# Fitting a nanobody to a charged helical surface

How does a binder cover a greasy patch ringed by charges of both signs? Burying nonpolar side chains is favorable, but a charge cut off from water needs a new partner. A largely helical site on 2-amino-4-hydroxy-6-hydroxymethyldihydropteridine pyrophosphokinase from Bacteroidaceae poses this problem to a 116-residue nanobody.

Target: MKTKHRCIICLGSNTESEHHMNWAEEILSDLFPKMRWGEIVETAPEGTETTTSYLNRAAVVETDMGFEDIKILFKDIERKCGRTPEGKQKGIIPLDIDLLVFDMEVIKPADMEKNYVKQALNTLSEQADYTSFTYPSRV

Starting nanobody: QLQLVESGGGLVQAGGSLRLSCTASGSADFEGWFRQGPGKEREFVAVIFTDTGRTYYVDSVKGRFTISRDNAKNTLYLQMNSLKSEDTAVYYCAANRIGRTARWYWGKGTRVTVSS

Backbone model:
Amino acid sequence: MKTKHRCIICLGSNTESEHHMNWAEEILSDLFPKMRWGEIVETAPEGTETTTSYLNRAAVVETDMGFEDIKILFKDIERKCGRTPEGKQKGIIPLDIDLLVFDMEVIKPADMEKNYVKQALNTLSEQADYTSFTYPSRV
Amino acid sequence: QLQLVESGGGLVQAGGSLRLSCTASGSADFEGWFRQGPGKEREFVAVIFTDTGRTYYVDSVKGRFTISRDNAKNTLYLQMNSLKSEDTAVYYCAANRIGRTARWYWGKGTRVTVSS
């Protein structure tokens, strides 16, 4: 049966970042027409080797696409935007699309604690929705 | 400028099959099929990345639909099997070129009606 999933994602970019954020918004909004976008936030780079400031943006996505396929699709979109392993090692991130929450389950609990993630999430109009997430159990 | 022309839509009984075609006037970096059902928003159906051939599908069509490409003819296909009434929609071919624009190029659509 068809299953509708609700996801929270966070985009990031530190090179040509206004262009890449706009590019990503258009591509993702066409692939996932039921999206709610937060505001673009400018955040300080984490670490000493990064280039200029980051832009980040959160969004809520509703989709019939399954978890593994959406994860891999995001990696292919990042690659098409120019992300390479060599660039990443140099701190060059044209586009990063992180899947943070899938069906109210937190996928990356450590990422949810990062300041830039919290700033991006705070711009979502339905903040209460993301504070009710289920975290994975610890052993 | 990329022009996309779809064909192959029509009326089919549930359980039947159709093959949609989309002829492109040039190459693109990734190509796909989207659909808009009655009273619904346009939704993603399938995409293919032309350099790797990797494909992605919305869950509701996995195992029933197959996206493929004939590079020599610059033609994108969607083979639709085991059709359901829920598959009734206008199907759009779309393509994206990496570079100056961030927008998909769209065809005009081809209607698929699945009768029960």

All structures and binding outcomes here are computational estimates, and none has been measured. Numbering runs sequentially along each chain, without an antibody scheme. Each mutant is built on and compared with the current lead, initially the starting nanobody.

## 1. R54I

R54, in the binder's second variable loop (CDR2), forms a salt bridge with target D76. Replacing it with isoleucine is predicted to be severely damaging, and no reliable binding pose emerges. Isoleucine cannot pair with the acid and may leave it poorly solvated.

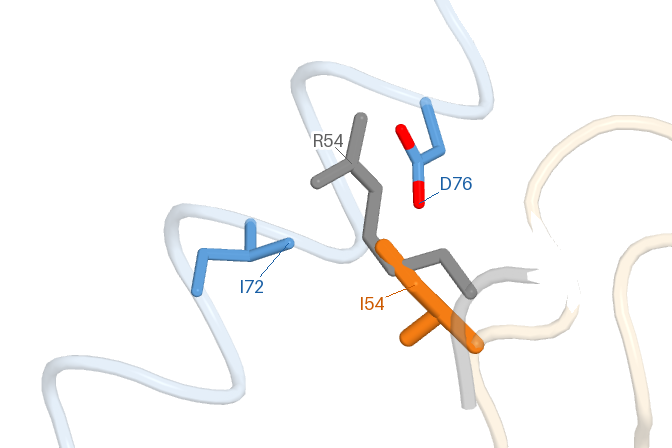
R54I near target I72 and D76, with the old side chain gray, the new one orange and target residues blue. Dashes in these pictures mark polar contacts in a single prediction; only those that persist from model to model count as bonds in the text.

## 2. D51T, T52S, Y56R, G99D

Binder D51 pairs with target R79 and K80. Binder Y56 rests against target I72, L73 and D76, hydrogen bonding to D76 and the I72 backbone. T52 and G99 only graze target R79 and H19, respectively.

The mutant is far inferior by the score and cannot be placed with confidence. Lost salt bridges and a charge on a nonpolar patch are both plausible causes.

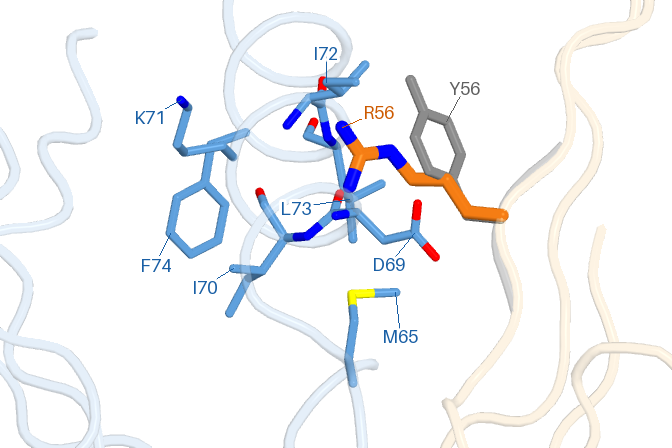
Y56R laid onto the earlier pose, near target M65, D69, I72 and L73.

## 3. F49Y, Y56P, N96M

Binder F49 lies across target L73, D76 and K80, sharing a helix with binder Y56. N96, in the third variable loop (CDR3), lightly brushes target W23 and I27.

This combination is predicted to be very damaging, leaving no dependable pose. Proline removes a ring and may distort the strand, though the other edits could contribute.

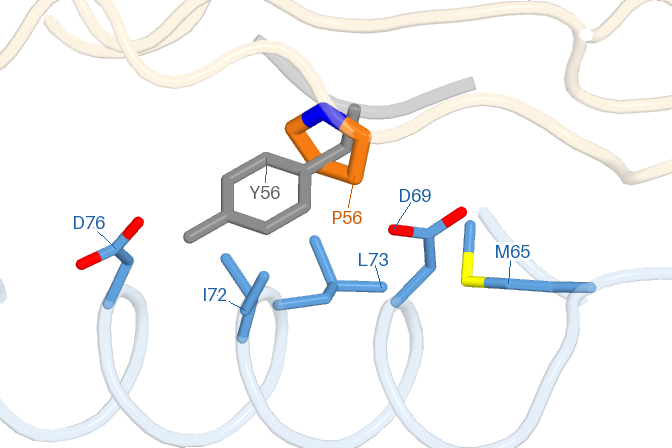
Y56P beside target I72, L73 and D76.

## 4. D29E, D51Y, N96G

D29, in the binder's first variable loop (CDR1), forms a salt bridge with target K80, while D51 pairs with both K80 and R79. Binder N96 makes only glancing contact.

By the score, the result is much inferior, and its placement is uncertain. The basic patch may need short acids, and these edits lengthen one and remove the other.

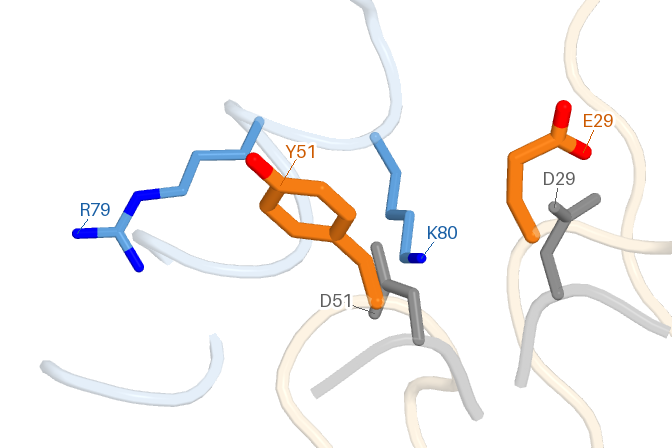
D51Y and D29E near target R79 and K80.

## 5. D29L, F49P, R54G

All three binder positions address one target helix: D29 pairs with its K80, R54 pairs with its D76, and F49 lies against both and L73.

Together the edits are predicted to be highly damaging. No convincing complex forms, perhaps because two salt bridges and an aromatic surface disappear at once.

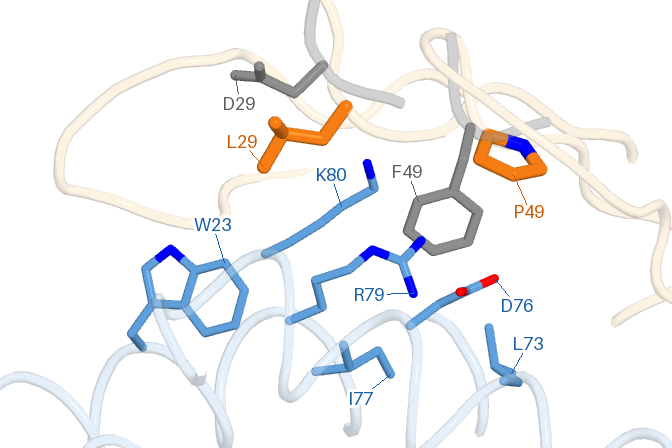
F49P and D29L with target W23, L73, D76 and K80.

## 6. R100Y

Binder R100 sits in CDR3, just brushing target H19. Tyrosine is predicted to be tolerated, with no real gain, so the starting nanobody remains the current lead.

The ring is equally peripheral. Elsewhere, binder F30 gains contact with target W23 and binder S60 loses target K2. Position 100 probably contributes little.

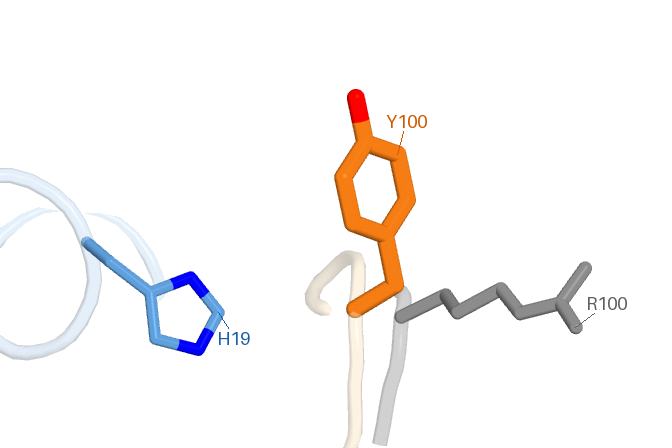
R100Y beside target H19.

## 7. D29A, F30Y, D51R, Y56F

Binder D29 and D51 hold the target's basic patch, F30 leans on target I27, and Y56 hydrogen bonds to target I72 and D76.

This mutant proves far inferior by the score, with no trustworthy pose. Arginine at 51 would face two positive charges, and phenylalanine at 56 lacks the bonding hydroxyl, but neither effect is isolated.

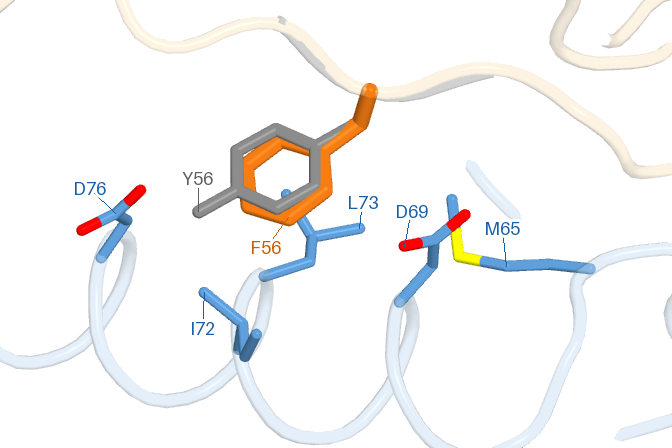
Y56F laid onto the earlier pose, near target I72, L73 and D76.

## 8. A28S, F30M, R100E, T101I

Binder A28 has no consistent partner, and F30 rests on target I27. R100 and T101 skim target H19 and W23, respectively.

The set is predicted to be advantageous, and all four edits enter the current lead. M30 only grazes target I27, E100 stays marginal, and S28 and I101 make no lasting contact. These contacts do not explain the gain.

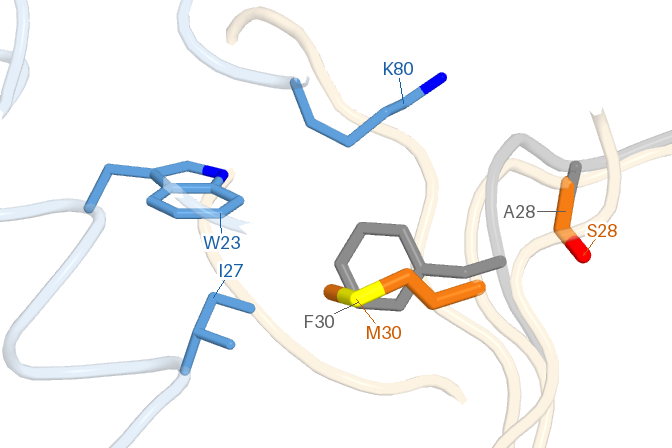
F30M and A28S with target W23, I27 and K80.

## 9. G99Y

Binder G99, which scarcely reaches target H19, becomes tyrosine. The mutant is superior by the score and takes over as the current lead.

The tyrosine itself finds no steady partner. However, the binder's I98 backbone now hydrogen bonds to target H19, and binder M30 and F49 settle against target I27 and I77, respectively. Contacts from binder V58 to target D64 and binder I98 to target K80 disappear. The benefit may be indirect, through a reshaped loop.

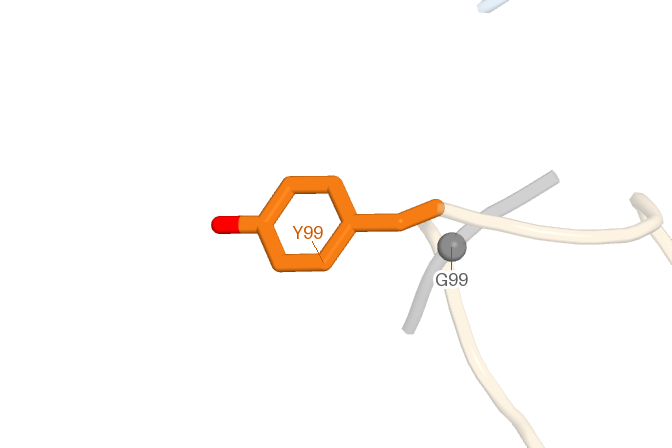
G99Y, with no target residue close enough to draw.

## 10. D29S, F49V, R97Y, R103K

Binder D29 pairs with target K80, and F49 now spans target L73, D76, I77 and K80. R97 has no stable contact, while R103 brushes target E26.

These edits are predicted to be strongly damaging. S29 still touches target K80 but loses the salt bridge, and V49 reaches only target D76. Y97 and K103 are marginal, and binder M30 loses its packing against target W23 and I27. A few new contacts with target I72 and L73 apparently cannot replace the missing ring and charge.

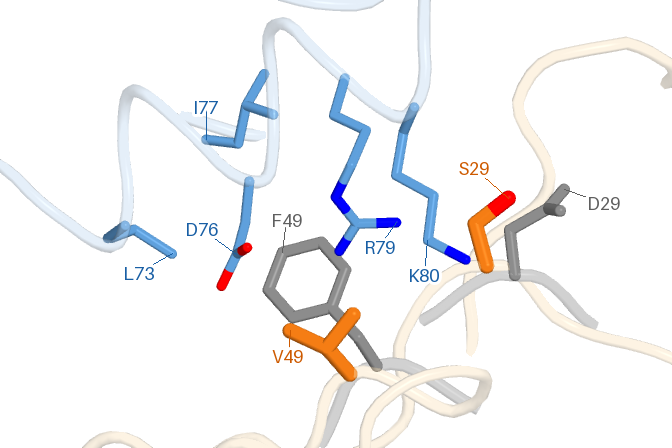
F49V and D29S near target L73, D76, I77 and K80.

## 11. R54S, N96L, Y99G

Binder R54 pairs with target D76 but also sits near the like-charged R79. N96 now lies against target W23 and I27, hydrogen bonding to W23. Y99, lacking a steady partner, reverts to glycine.

The result is superior by the score, and all three edits carry forward. L96 packs against target I27, S54 grazes target D76, and G99 skims target H19 and W23. In the binder framework, E41 gains target K34, while V58 and D59 add contacts with target D64. Binder M30 and F34 lose some packing.

Leucine plausibly suits the nonpolar patch, and serine may relieve repulsion. Given mutant 1, the salt bridge at 54 seems dispensable here, with a small polar residue perhaps fitting where isoleucine does not. No single edit can take the credit.

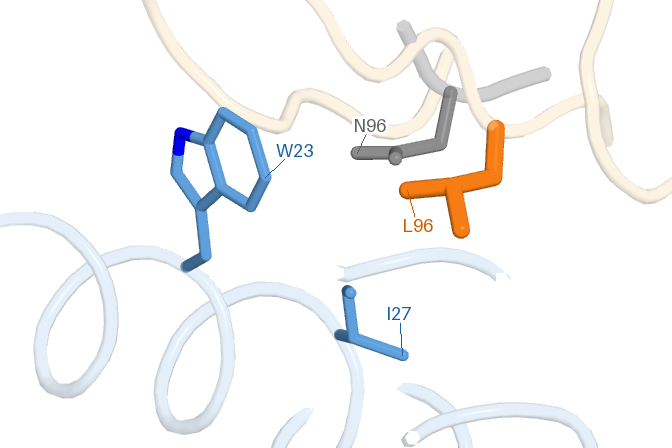
N96L beside target W23 and I27.

## 12. E100Y

Binder E100 lightly touches target H19 and W23. With tyrosine there, the design is essentially level by the score, and the current lead keeps glutamate.

Y100 makes backbone hydrogen bonds to both residues, without apparent benefit. Side-chain identity again seems unimportant at this position.

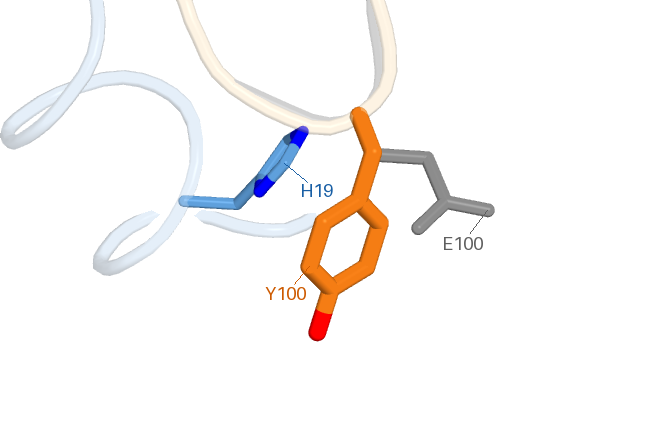
E100Y near target H19.

## 13. D51T, T52V, S54Y

Within CDR2, D51 bridges to target R79 and K80, T52 brushes target R79, and S54 brushes target D76.

Changing all three is predicted to be severely damaging, and the pose becomes unreliable. Losing the acid is a likely cause, although added bulk at 54 could also interfere.

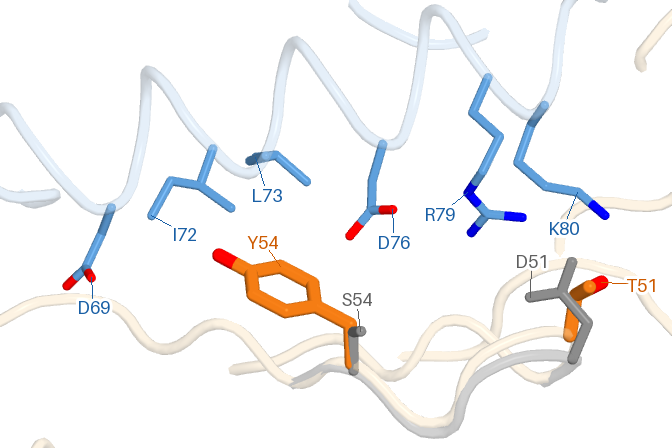
S54Y and D51T laid onto the earlier pose, near target D76, R79 and K80.

## 14. W104H

Binder W104, late in CDR3, lies against target D30 and L31 and hydrogen bonds to the backbone of target E26 and I27.

Histidine is far inferior by the score and yields no credible pose. It can donate a hydrogen bond, but its smaller ring probably cannot match tryptophan's reach and packing.

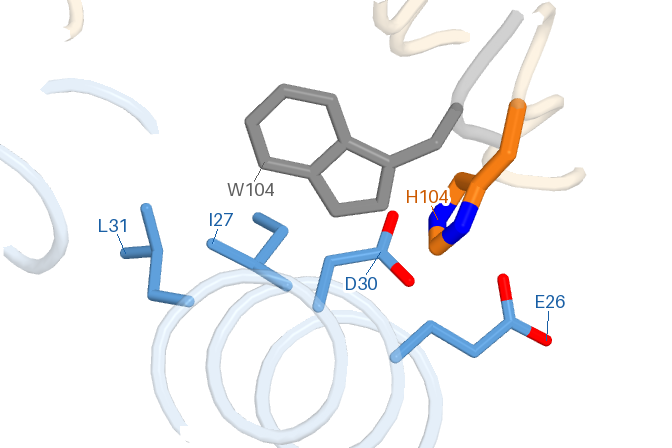
W104H with target E26, I27, D30 and L31.

## 15. W104K

The same tryptophan, seated by target E26, I27, D30 and L31, now becomes lysine. The swap is predicted to be very damaging, with no well-defined complex.

Although lysine could pair with the nearby acids, a flexible charged chain seems a poor substitute for a broad, rigid ring.

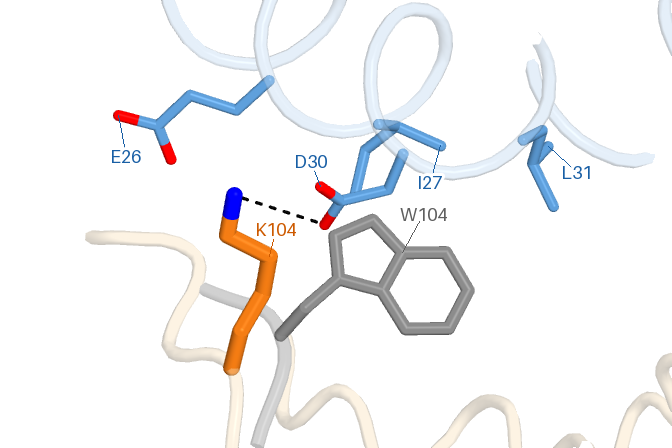
W104K with target E26, I27, D30 and L31.

## 16. G99P

Binder G99, at the fringe of target H19 and W23, becomes proline. By the score, this is much inferior.

P99 nonetheless packs against target H20, W23 and C81 and makes a backbone hydrogen bond to H19. Meanwhile, binder E41 loses target K34, and S60 loses a backbone hydrogen bond to target D64. A stiffer loop may shift the whole nanobody, gaining local contacts at the framework's expense.

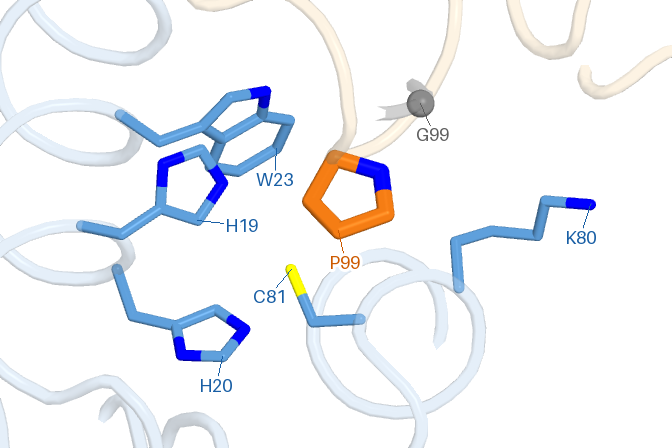
G99P, with the old binder laid onto the new pose, near target H19, H20, W23 and C81.

## 17. D51L, Y56D, L96H, W104Y

Binder D51 pairs with target R79 and K80, and Y56 covers target M65, I72, L73 and D76. L96 meets target I27, while W104 covers target D30 and L31.

The combination is predicted to be highly damaging and gives no reliable pose. It probably weakens the grip on both helices, and aspartate at 56 may repel target D76.

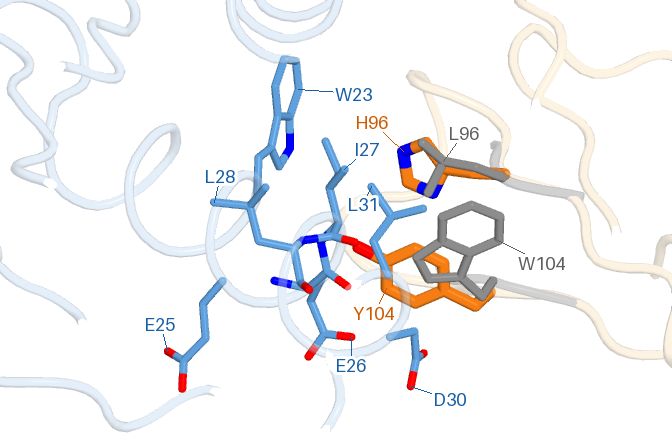
W104Y and L96H laid onto the earlier pose, near target W23, I27, D30 and L31.

## What this target wants

The best design is mutant 11, far superior to the start by the score and with a confidently predicted interface. It carries A28S, F30M, R54S, N96L, R100E and T101I.

Final nanobody: QLQLVESGGGLVQAGGSLRLSCTASGSSDMEGWFRQGPGKEREFVAVIFTDTGSTYYVDSVKGRFTISRDNAKNTLYLQMNSLKSEDTAVYYCAALRIGEIARWYWGKGTRVTVSS

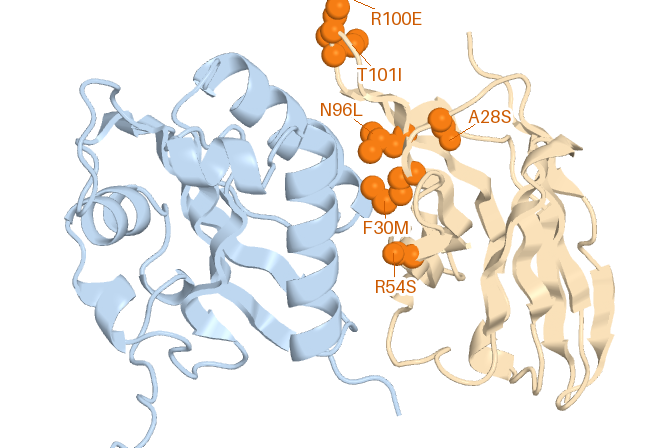
The final complex, with the target pale blue, the binder pale orange and side chains that differ from the start as orange spheres.

The predictions favor aromatic side chains across the helices, flanked by matching charges. Binder W104 has the clearest support, since both single replacements fare badly. They also favor keeping binder F49 and Y56 over target L73 and D76, and binder D29 and D51 by the basic patch at target R79 and K80, although that evidence comes from combined edits.

A small polar residue at binder position 54 and leucine at 96 are favored together. Position 99 accepts glycine or tyrosine, and 100 accepts either charge or an aromatic ring. The predictions argue against isoleucine at 54, proline at 99, and combinations that strip away the central rings or acids.